# Mutating a minibinder against a Rhodobacterales chemotaxis protein

The target is a chemotaxis protein from Rhodobacterales.

Target sequence: MTPTFQSRRTSLVPIAAALQAATVEYAESRLAFEKVSQELQAARLCQAPERVELADQSDAAVEAMEVSQERVANLMAGLQAMGGLSDFYAFVSAHNRDAT

Starting binder sequence: MSKKEEALYKLRKENPELFRLYLASVLLQLEDMLENSDVSDEIAELIELMNRIKTEEDFKKFMKVLKEYIKIAEKVAKEKKAAA

This is the structural model for those sequences.
Amino acid sequence: MTPTFQSRRTSLVPIAAALQAATVEYAESRLAFEKVSQELQAARLCQAPERVELADQSDAAVEAMEVSQERVANLMAGLQAMGGLSDFYAFVSAHNRDAT
Amino acid sequence: MSKKEEALYKLRKENPELFRLYLASVLLQLEDMLENSDVSDEIAELIELMNRIKTEEDFKKFMKVLKEYIKIAEKVAKEKKAAA
């Protein structure tokens, strides 16, 4: 066992935790936006009174999605600058045997 | 499926590269929490299950196994912290 390899992976743990959380937030905000967008479209077609509130909710959902997307992008850029992004993908690939 | 699981299922379908990055981030943390254990087989099992996901039911099965390993890893990490 090589402590150097294990130590390098350990130094990536704080960024991995941040990336996990940011990715979940992005995924949830994207799903929320899609649901609100569908509801708003339906409300506009029916001229339903809730279309005003749904439009406000849609604007808020877009902003939340854009914030979380920027956080993910910033973390990926930071990981790439550290040389850690390829290590993340290689980690999954190294455990994924040739499945052909 | 929970709100989180539904969001992740859709993320996987729409952005598979980002989902793989998410999974790598989880597995790296899981391996770190279990540092004194050889978990290569468990990690390989999770990756194999991920690669075989074709239906919503397959994804639910994958997430259930992932949650079990995370729960075990958190328990082990807690025990190390308490012992220190």

Every structure and outcome here comes from computational prediction rather than measurement.

## Leu8Val

Is the Leu8Val design predicted to bind more tightly or more loosely than its parent, the starting binder?

Neither, so the parent stays. Leu8, in the binder's first helix, only grazes target Val24 and Ala27. Valine rests against Val24, while salt bridges to target Glu34 and Lys35 disappear elsewhere.

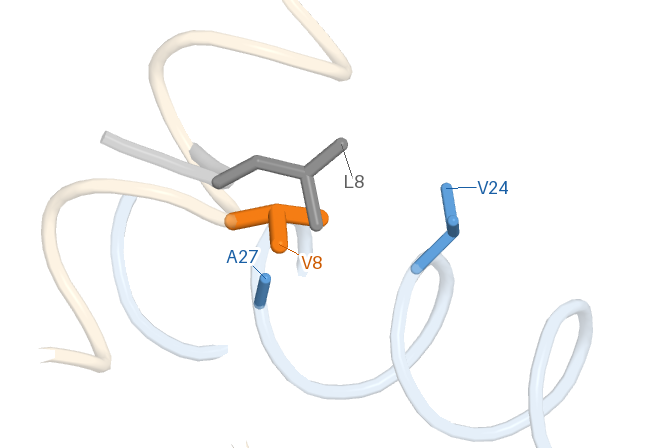
Leu8Val with target Val24 and Ala27, showing the old side chain in gray, the new one in orange and target residues in blue. In every panel, a dashed line is a polar contact in that particular model; the text follows the consensus of the predictions, so the two can differ.

## Ala24Pro

Does Ala24Pro raise, lower or preserve predicted binding?

It lowers it sharply and is dropped. Proline keeps alanine's contact with target Phe88 and adds Val92, so these contacts do not explain the loss. Lacking a backbone amide hydrogen, proline probably strains the binder's second helix.

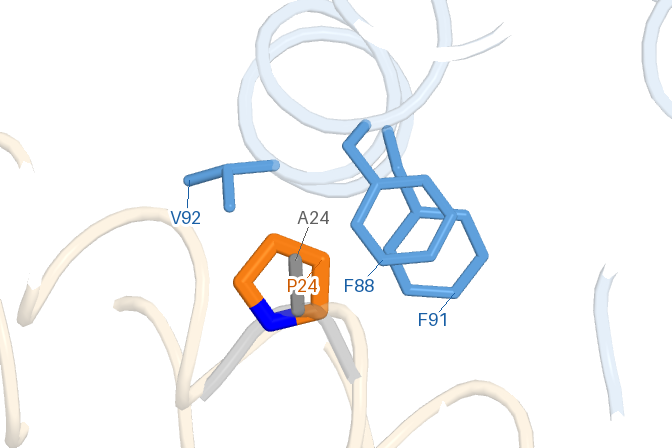
Ala24Pro with target Phe88, Phe91 and Val92.

## Leu21Ser, Glu31Ile and Asn51Lys

Gain, loss or no change from Leu21Ser, Glu31Ile and Asn51Lys?

A large predicted loss, with no reliable placement on the target. In the parent, Leu21 nestles among target Leu19, Met76, Leu85, Phe88 and Tyr89, Glu31 pairs with target Arg9, and Asn51 hydrogen-bonds to target Asn96. Small, polar serine plausibly leaves the hydrophobic patch unfilled, though any of the mutations could contribute.

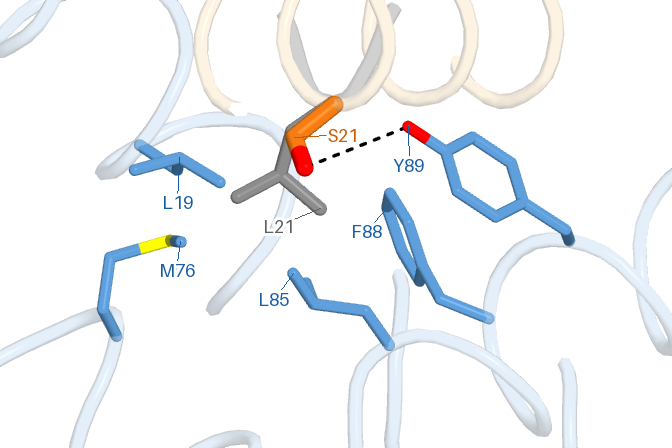
Leu21Ser with target Leu19, Met76, Leu85, Phe88 and Tyr89.

## Leu8Phe, Glu17Arg and Leu18Phe

What do Leu8Phe, Glu17Arg and Leu18Phe do to affinity?

They greatly lower predicted affinity and leave the binding arrangement uncertain. Binder Leu8 and Glu17 are peripheral in the parent, whereas Leu18 lies against target Thr23, Tyr26 and Val72. A rigid ring may crowd that site, but its effect is not isolated.

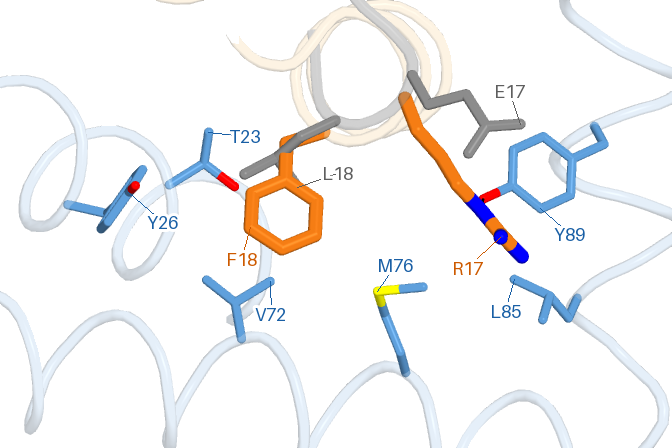
Leu18Phe and Glu17Arg with target Thr23, Tyr26, Val72, Met76, Leu85 and Tyr89.

## Lys4Val, Gln29Trp and Asp32Trp

Might Lys4Val, Gln29Trp and Asp32Trp make this a weaker binder?

Yes, far weaker in the prediction. Binder Gln29 hydrogen-bonds to target Gln20 and the backbone of target Ala16, and tryptophan gives up both bonds. Binder Val4 loosens the contact with target Val24, while Trp32 still meets target Val13. The lost hydrogen bonds are one likely cause.

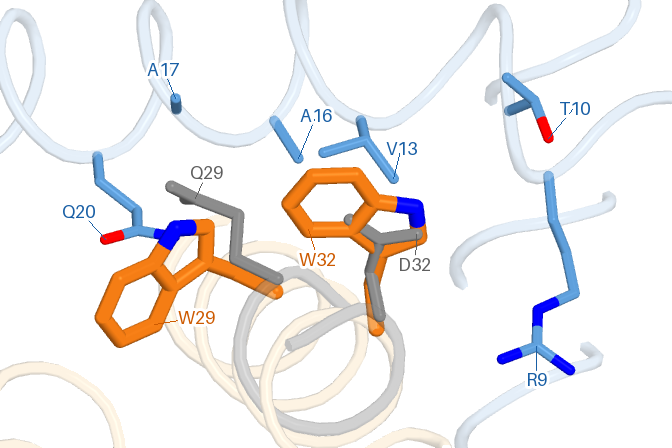
Gln29Trp and Asp32Trp with target Arg9, Thr10, Val13, Ala16, Ala17 and Gln20.

## Ala7Leu, Glu17Lys and Ser40Glu

Is the design with Ala7Leu, Glu17Lys and Ser40Glu a tighter or a looser binder than the parent?

It is predicted to be much looser. Binder Ala7 fits against target Ala27, Glu28 and Leu31; leucine trades Glu28 for Arg30, and salt bridges to target Glu34 and Lys35 vanish. Binder Lys17 reaches target Met76, and Glu40 stays peripheral. Leucine's bulk may displace the first helix, though the other mutations could also matter.

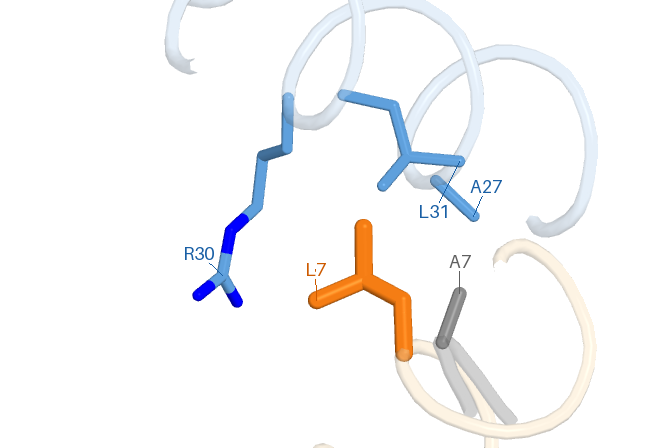
Ala7Leu with target Ala27, Arg30 and Leu31, the old binder overlaid on the new pose.

## Tyr22Glu

Does Tyr22Glu strengthen, weaken or preserve binding?

It severely weakens computed binding, and no dependable complex emerges. Tyr22, in the binder's second helix, covers target Gln20, Thr23 and Val24. Charged glutamate probably cannot replace that broad aromatic surface. The starting binder remains the parent.

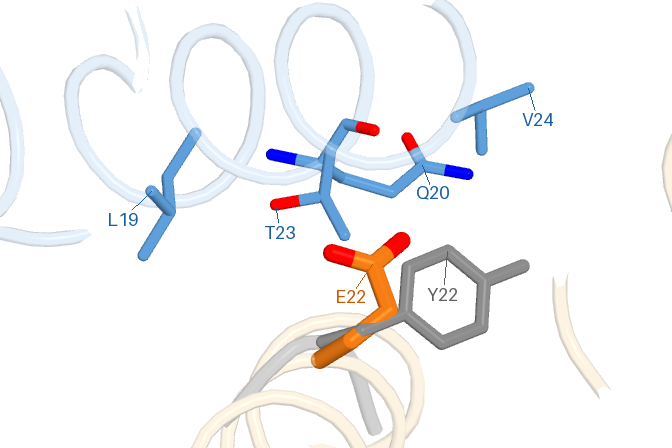
Tyr22Glu with target Leu19, Gln20, Thr23 and Val24.

## Ile43Phe

Gain, loss or no change from Ile43Phe?

A predicted gain, and this design becomes the parent. Ile43, in the binder's third helix, contacts target His95. Phenylalanine keeps that contact and also reaches target Phe91, suggesting that a larger ring suits this aromatic patch.

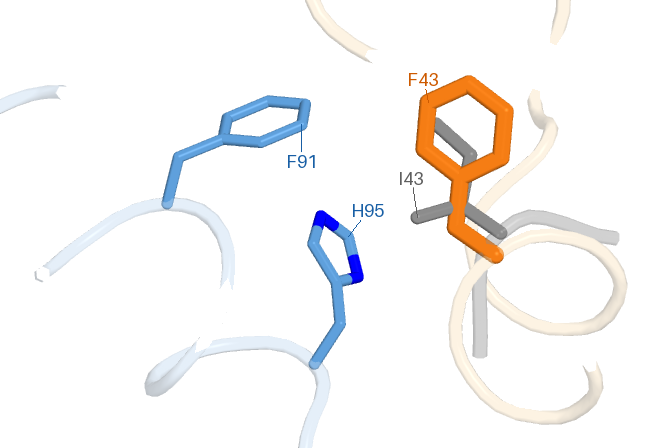
Ile43Phe with target Phe91 and His95.

## Leu18Trp, Ser25Phe and Ile47Glu

What happens to affinity with Leu18Trp, Ser25Phe and Ile47Glu?

Predicted affinity falls steeply, and the binder cannot be placed with confidence. In the parent, Leu18 meets target Thr23, Tyr26 and Val72, Ser25 sits against target Ala16, and Ile47 contacts target Val92, His95 and Asn96. Crowding by the rings or burial of the new charge could be responsible.

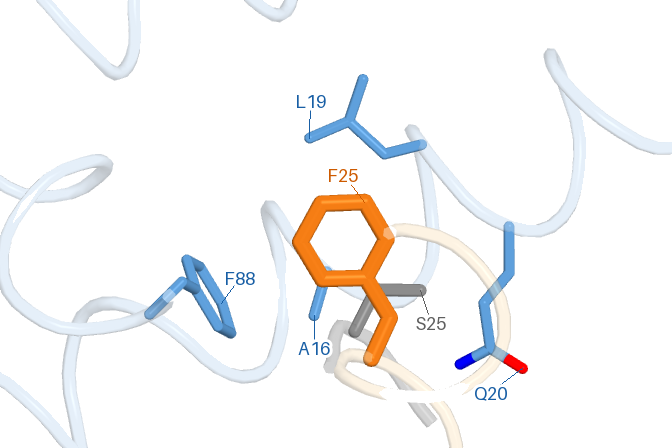
Ser25Phe with target Ala16, Leu19, Gln20 and Phe88.

## Arg20Lys

Could Arg20Lys make the binder weaker?

Predicted binding is about equivalent, so the parent stays. Binder Arg20 only brushes target Val92, and lysine lightly touches Val92 and Tyr89. Keeping the positive charge at the interface's edge appears to disturb little.

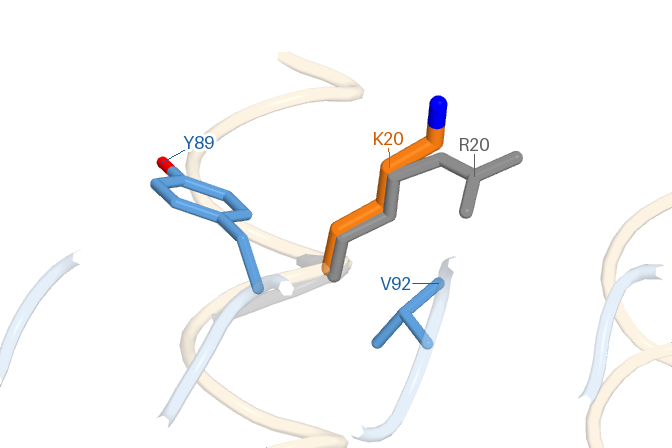
Arg20Lys with target Tyr89 and Val92.

## Glu17Trp

Relative to the parent, does the Glu17Trp design bind more tightly or more loosely?

More loosely, as modelled. Glutamate hardly reaches target Tyr89, whereas tryptophan lies against both Tyr89 and Met76. However, binder Leu21 loses target Leu85, and binder Ile47 loses target Val92. The ring may gain its contacts at the expense of existing packing.

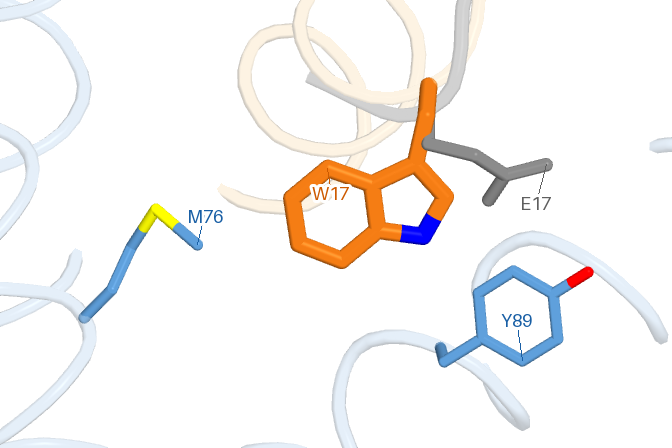
Glu17Trp with target Met76 and Tyr89.

## Leu11His, Glu31His and Asp32Ala

Do Leu11His, Glu31His and Asp32Ala raise, lower or preserve binding?

They lower predicted binding greatly, leaving no trustworthy pose. The parent's Leu11 rests on target Tyr26 and Ala27, its Glu31 forms a salt bridge with target Arg9, and its Asp32 touches target Val13. Poorer hydrophobic packing and a lost charge pair may both contribute.

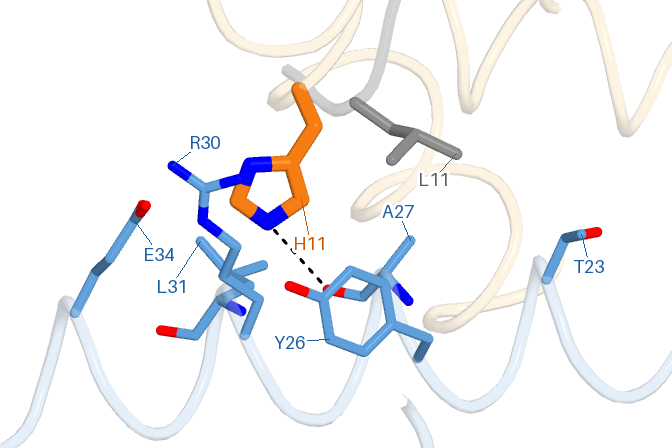
Leu11His with target Thr23, Tyr26, Ala27, Arg30, Leu31 and Glu34.

## Glu14Ala, Leu21Ile and Ala24Ile

Gain, loss or no change from Glu14Ala, Leu21Ile and Ala24Ile?

A computed gain, and all three pass into the new parent. Binder Ile24 extends from target Phe88 to Tyr89, Phe91 and Val92, while Ile21 keeps leucine's partners. Removing binder Glu14 sacrifices a salt bridge with target Arg30 but may relieve repulsion from target Glu34. No single mutation can take the credit.

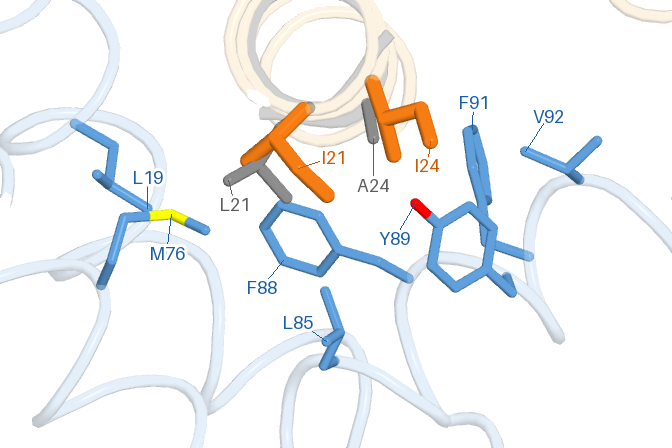
Leu21Ile and Ala24Ile with target Leu19, Met76, Leu85, Phe88, Tyr89, Phe91 and Val92.

## Glu17Pro, Leu27Ile and Ala44Gly

How do Glu17Pro, Leu27Ile and Ala44Gly affect affinity?

They lower expected affinity and are dropped. Binder Pro17 makes no lasting contact, and Gly44, like alanine, only skims target His95. Ile27 retains target Phe91, but binder Ile24 and Phe43 lose it. Proline and glycine may unsettle their helices, or the branched isoleucine may shift the packing.

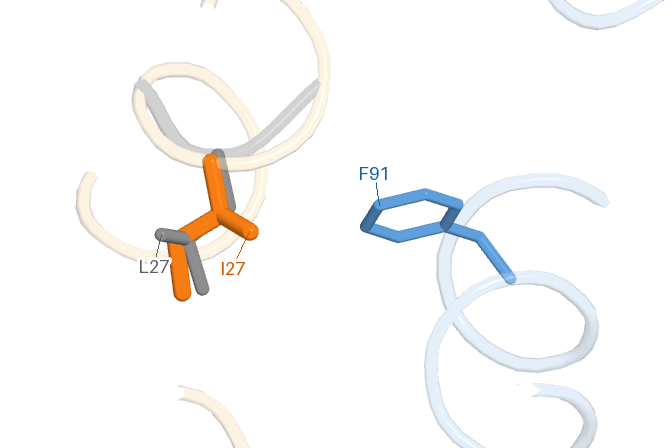
Leu27Ile with target Phe91.

## Tyr22Phe, Leu28Glu and Asn51Gln

Would Tyr22Phe, Leu28Glu and Asn51Gln weaken the binder?

Yes, it is predicted to be weaker. Binder Phe22 keeps tyrosine's partners, and position 51 remains marginal. Binder Glu28 gains a salt bridge with target Arg9 but puts a charge against target Phe88 and Phe91, where leucine sits in the parent. That cost may outweigh the bridge, although it is not tested alone.

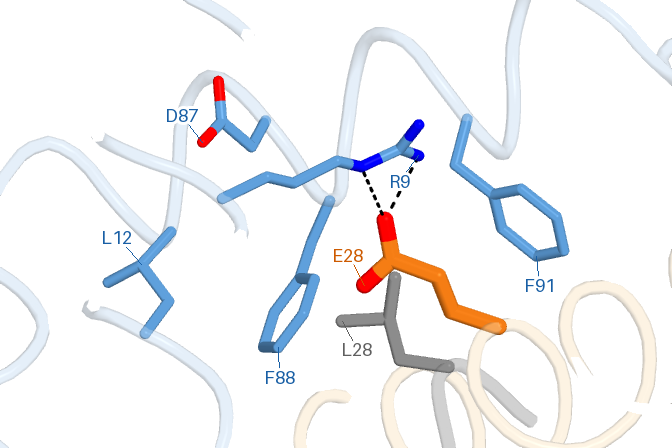
Leu28Glu with target Arg9, Leu12, Asp87, Phe88 and Phe91.

## Arg20Lys on the current parent

Does Arg20Lys give tighter or looser binding on this parent?

Neither; predicted affinity again roughly matches, and arginine stays. Lysine settles more closely on target Val92, but binder Ile21 loses target Leu85 and binder Ile24 loses target Tyr89. The shifts seem to cancel.

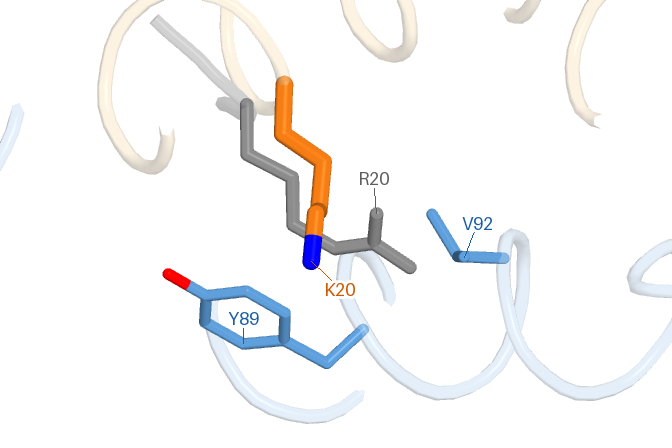
Arg20Lys with target Tyr89 and Val92.

## Lys10Arg, Ile24Ala and Met50Lys

Do Lys10Arg, Ile24Ala and Met50Lys raise, lower or preserve binding?

They raise predicted binding, and all are kept. Binder Arg10 preserves the contact with target Leu31 and the salt bridge to Glu34. The restored Ala24 gives up target Phe91 but retains Phe88, Tyr89 and Val92. Binder Lys50 replaces methionine's packing against target Val92 with a hydrogen bond to its backbone. That bond may help, but the contributions cannot be separated.

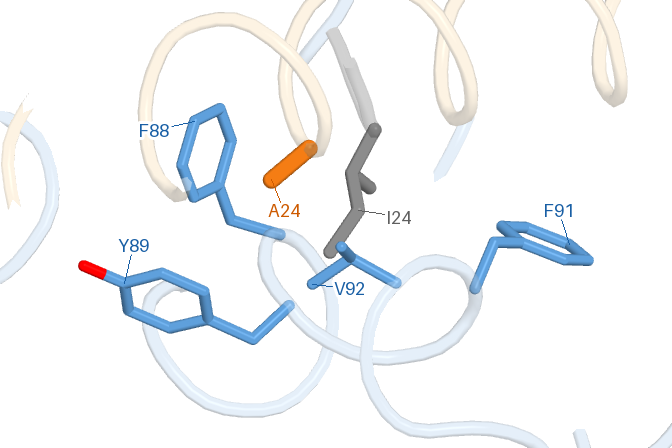
Ile24Ala with target Phe88, Tyr89, Phe91 and Val92.

## What this target wants from a binder

The best design carries Lys10Arg, Glu14Ala, Leu21Ile, Ile43Phe and Met50Lys, and is predicted to bind far better than the start.

Final binder sequence: MSKKEEALYRLRKANPELFRIYLASVLLQLEDMLENSDVSDEFAELIELKNRIKTEEDFKKFMKVLKEYIKIAEKVAKEKKAAA

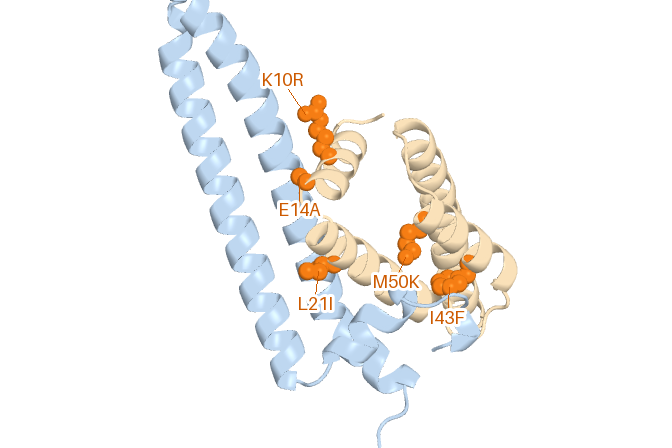
The whole final complex, with the target pale blue, the binder pale orange and side chains that differ from the start as orange spheres.

The predictions favor a largely hydrophobic face on the binder's second helix: leucine at 18 and 28, leucine or isoleucine at 21, and an aromatic ring at 22. Alanine and isoleucine both fit at 24, against target Phe88. Small Ser25 and hydrogen-bonding Gln29 complete this face.

On the binder's first helix, they favor small Ala7, hydrophobic Leu11 and a positive charge at 10 facing target Glu34. On the third, they favor phenylalanine at 43 beside target Phe91, and possibly lysine at 50. Only Ile43Phe shows a gain on its own; most other preferences are inferred from combined mutations.

The predictions disfavor proline at binder position 24, glutamate at 22 and tryptophan at 17. Less certainly, they also argue against added bulk at 7, 18, 25 and 29, and against polar or charged replacements at 11, 21 and 28.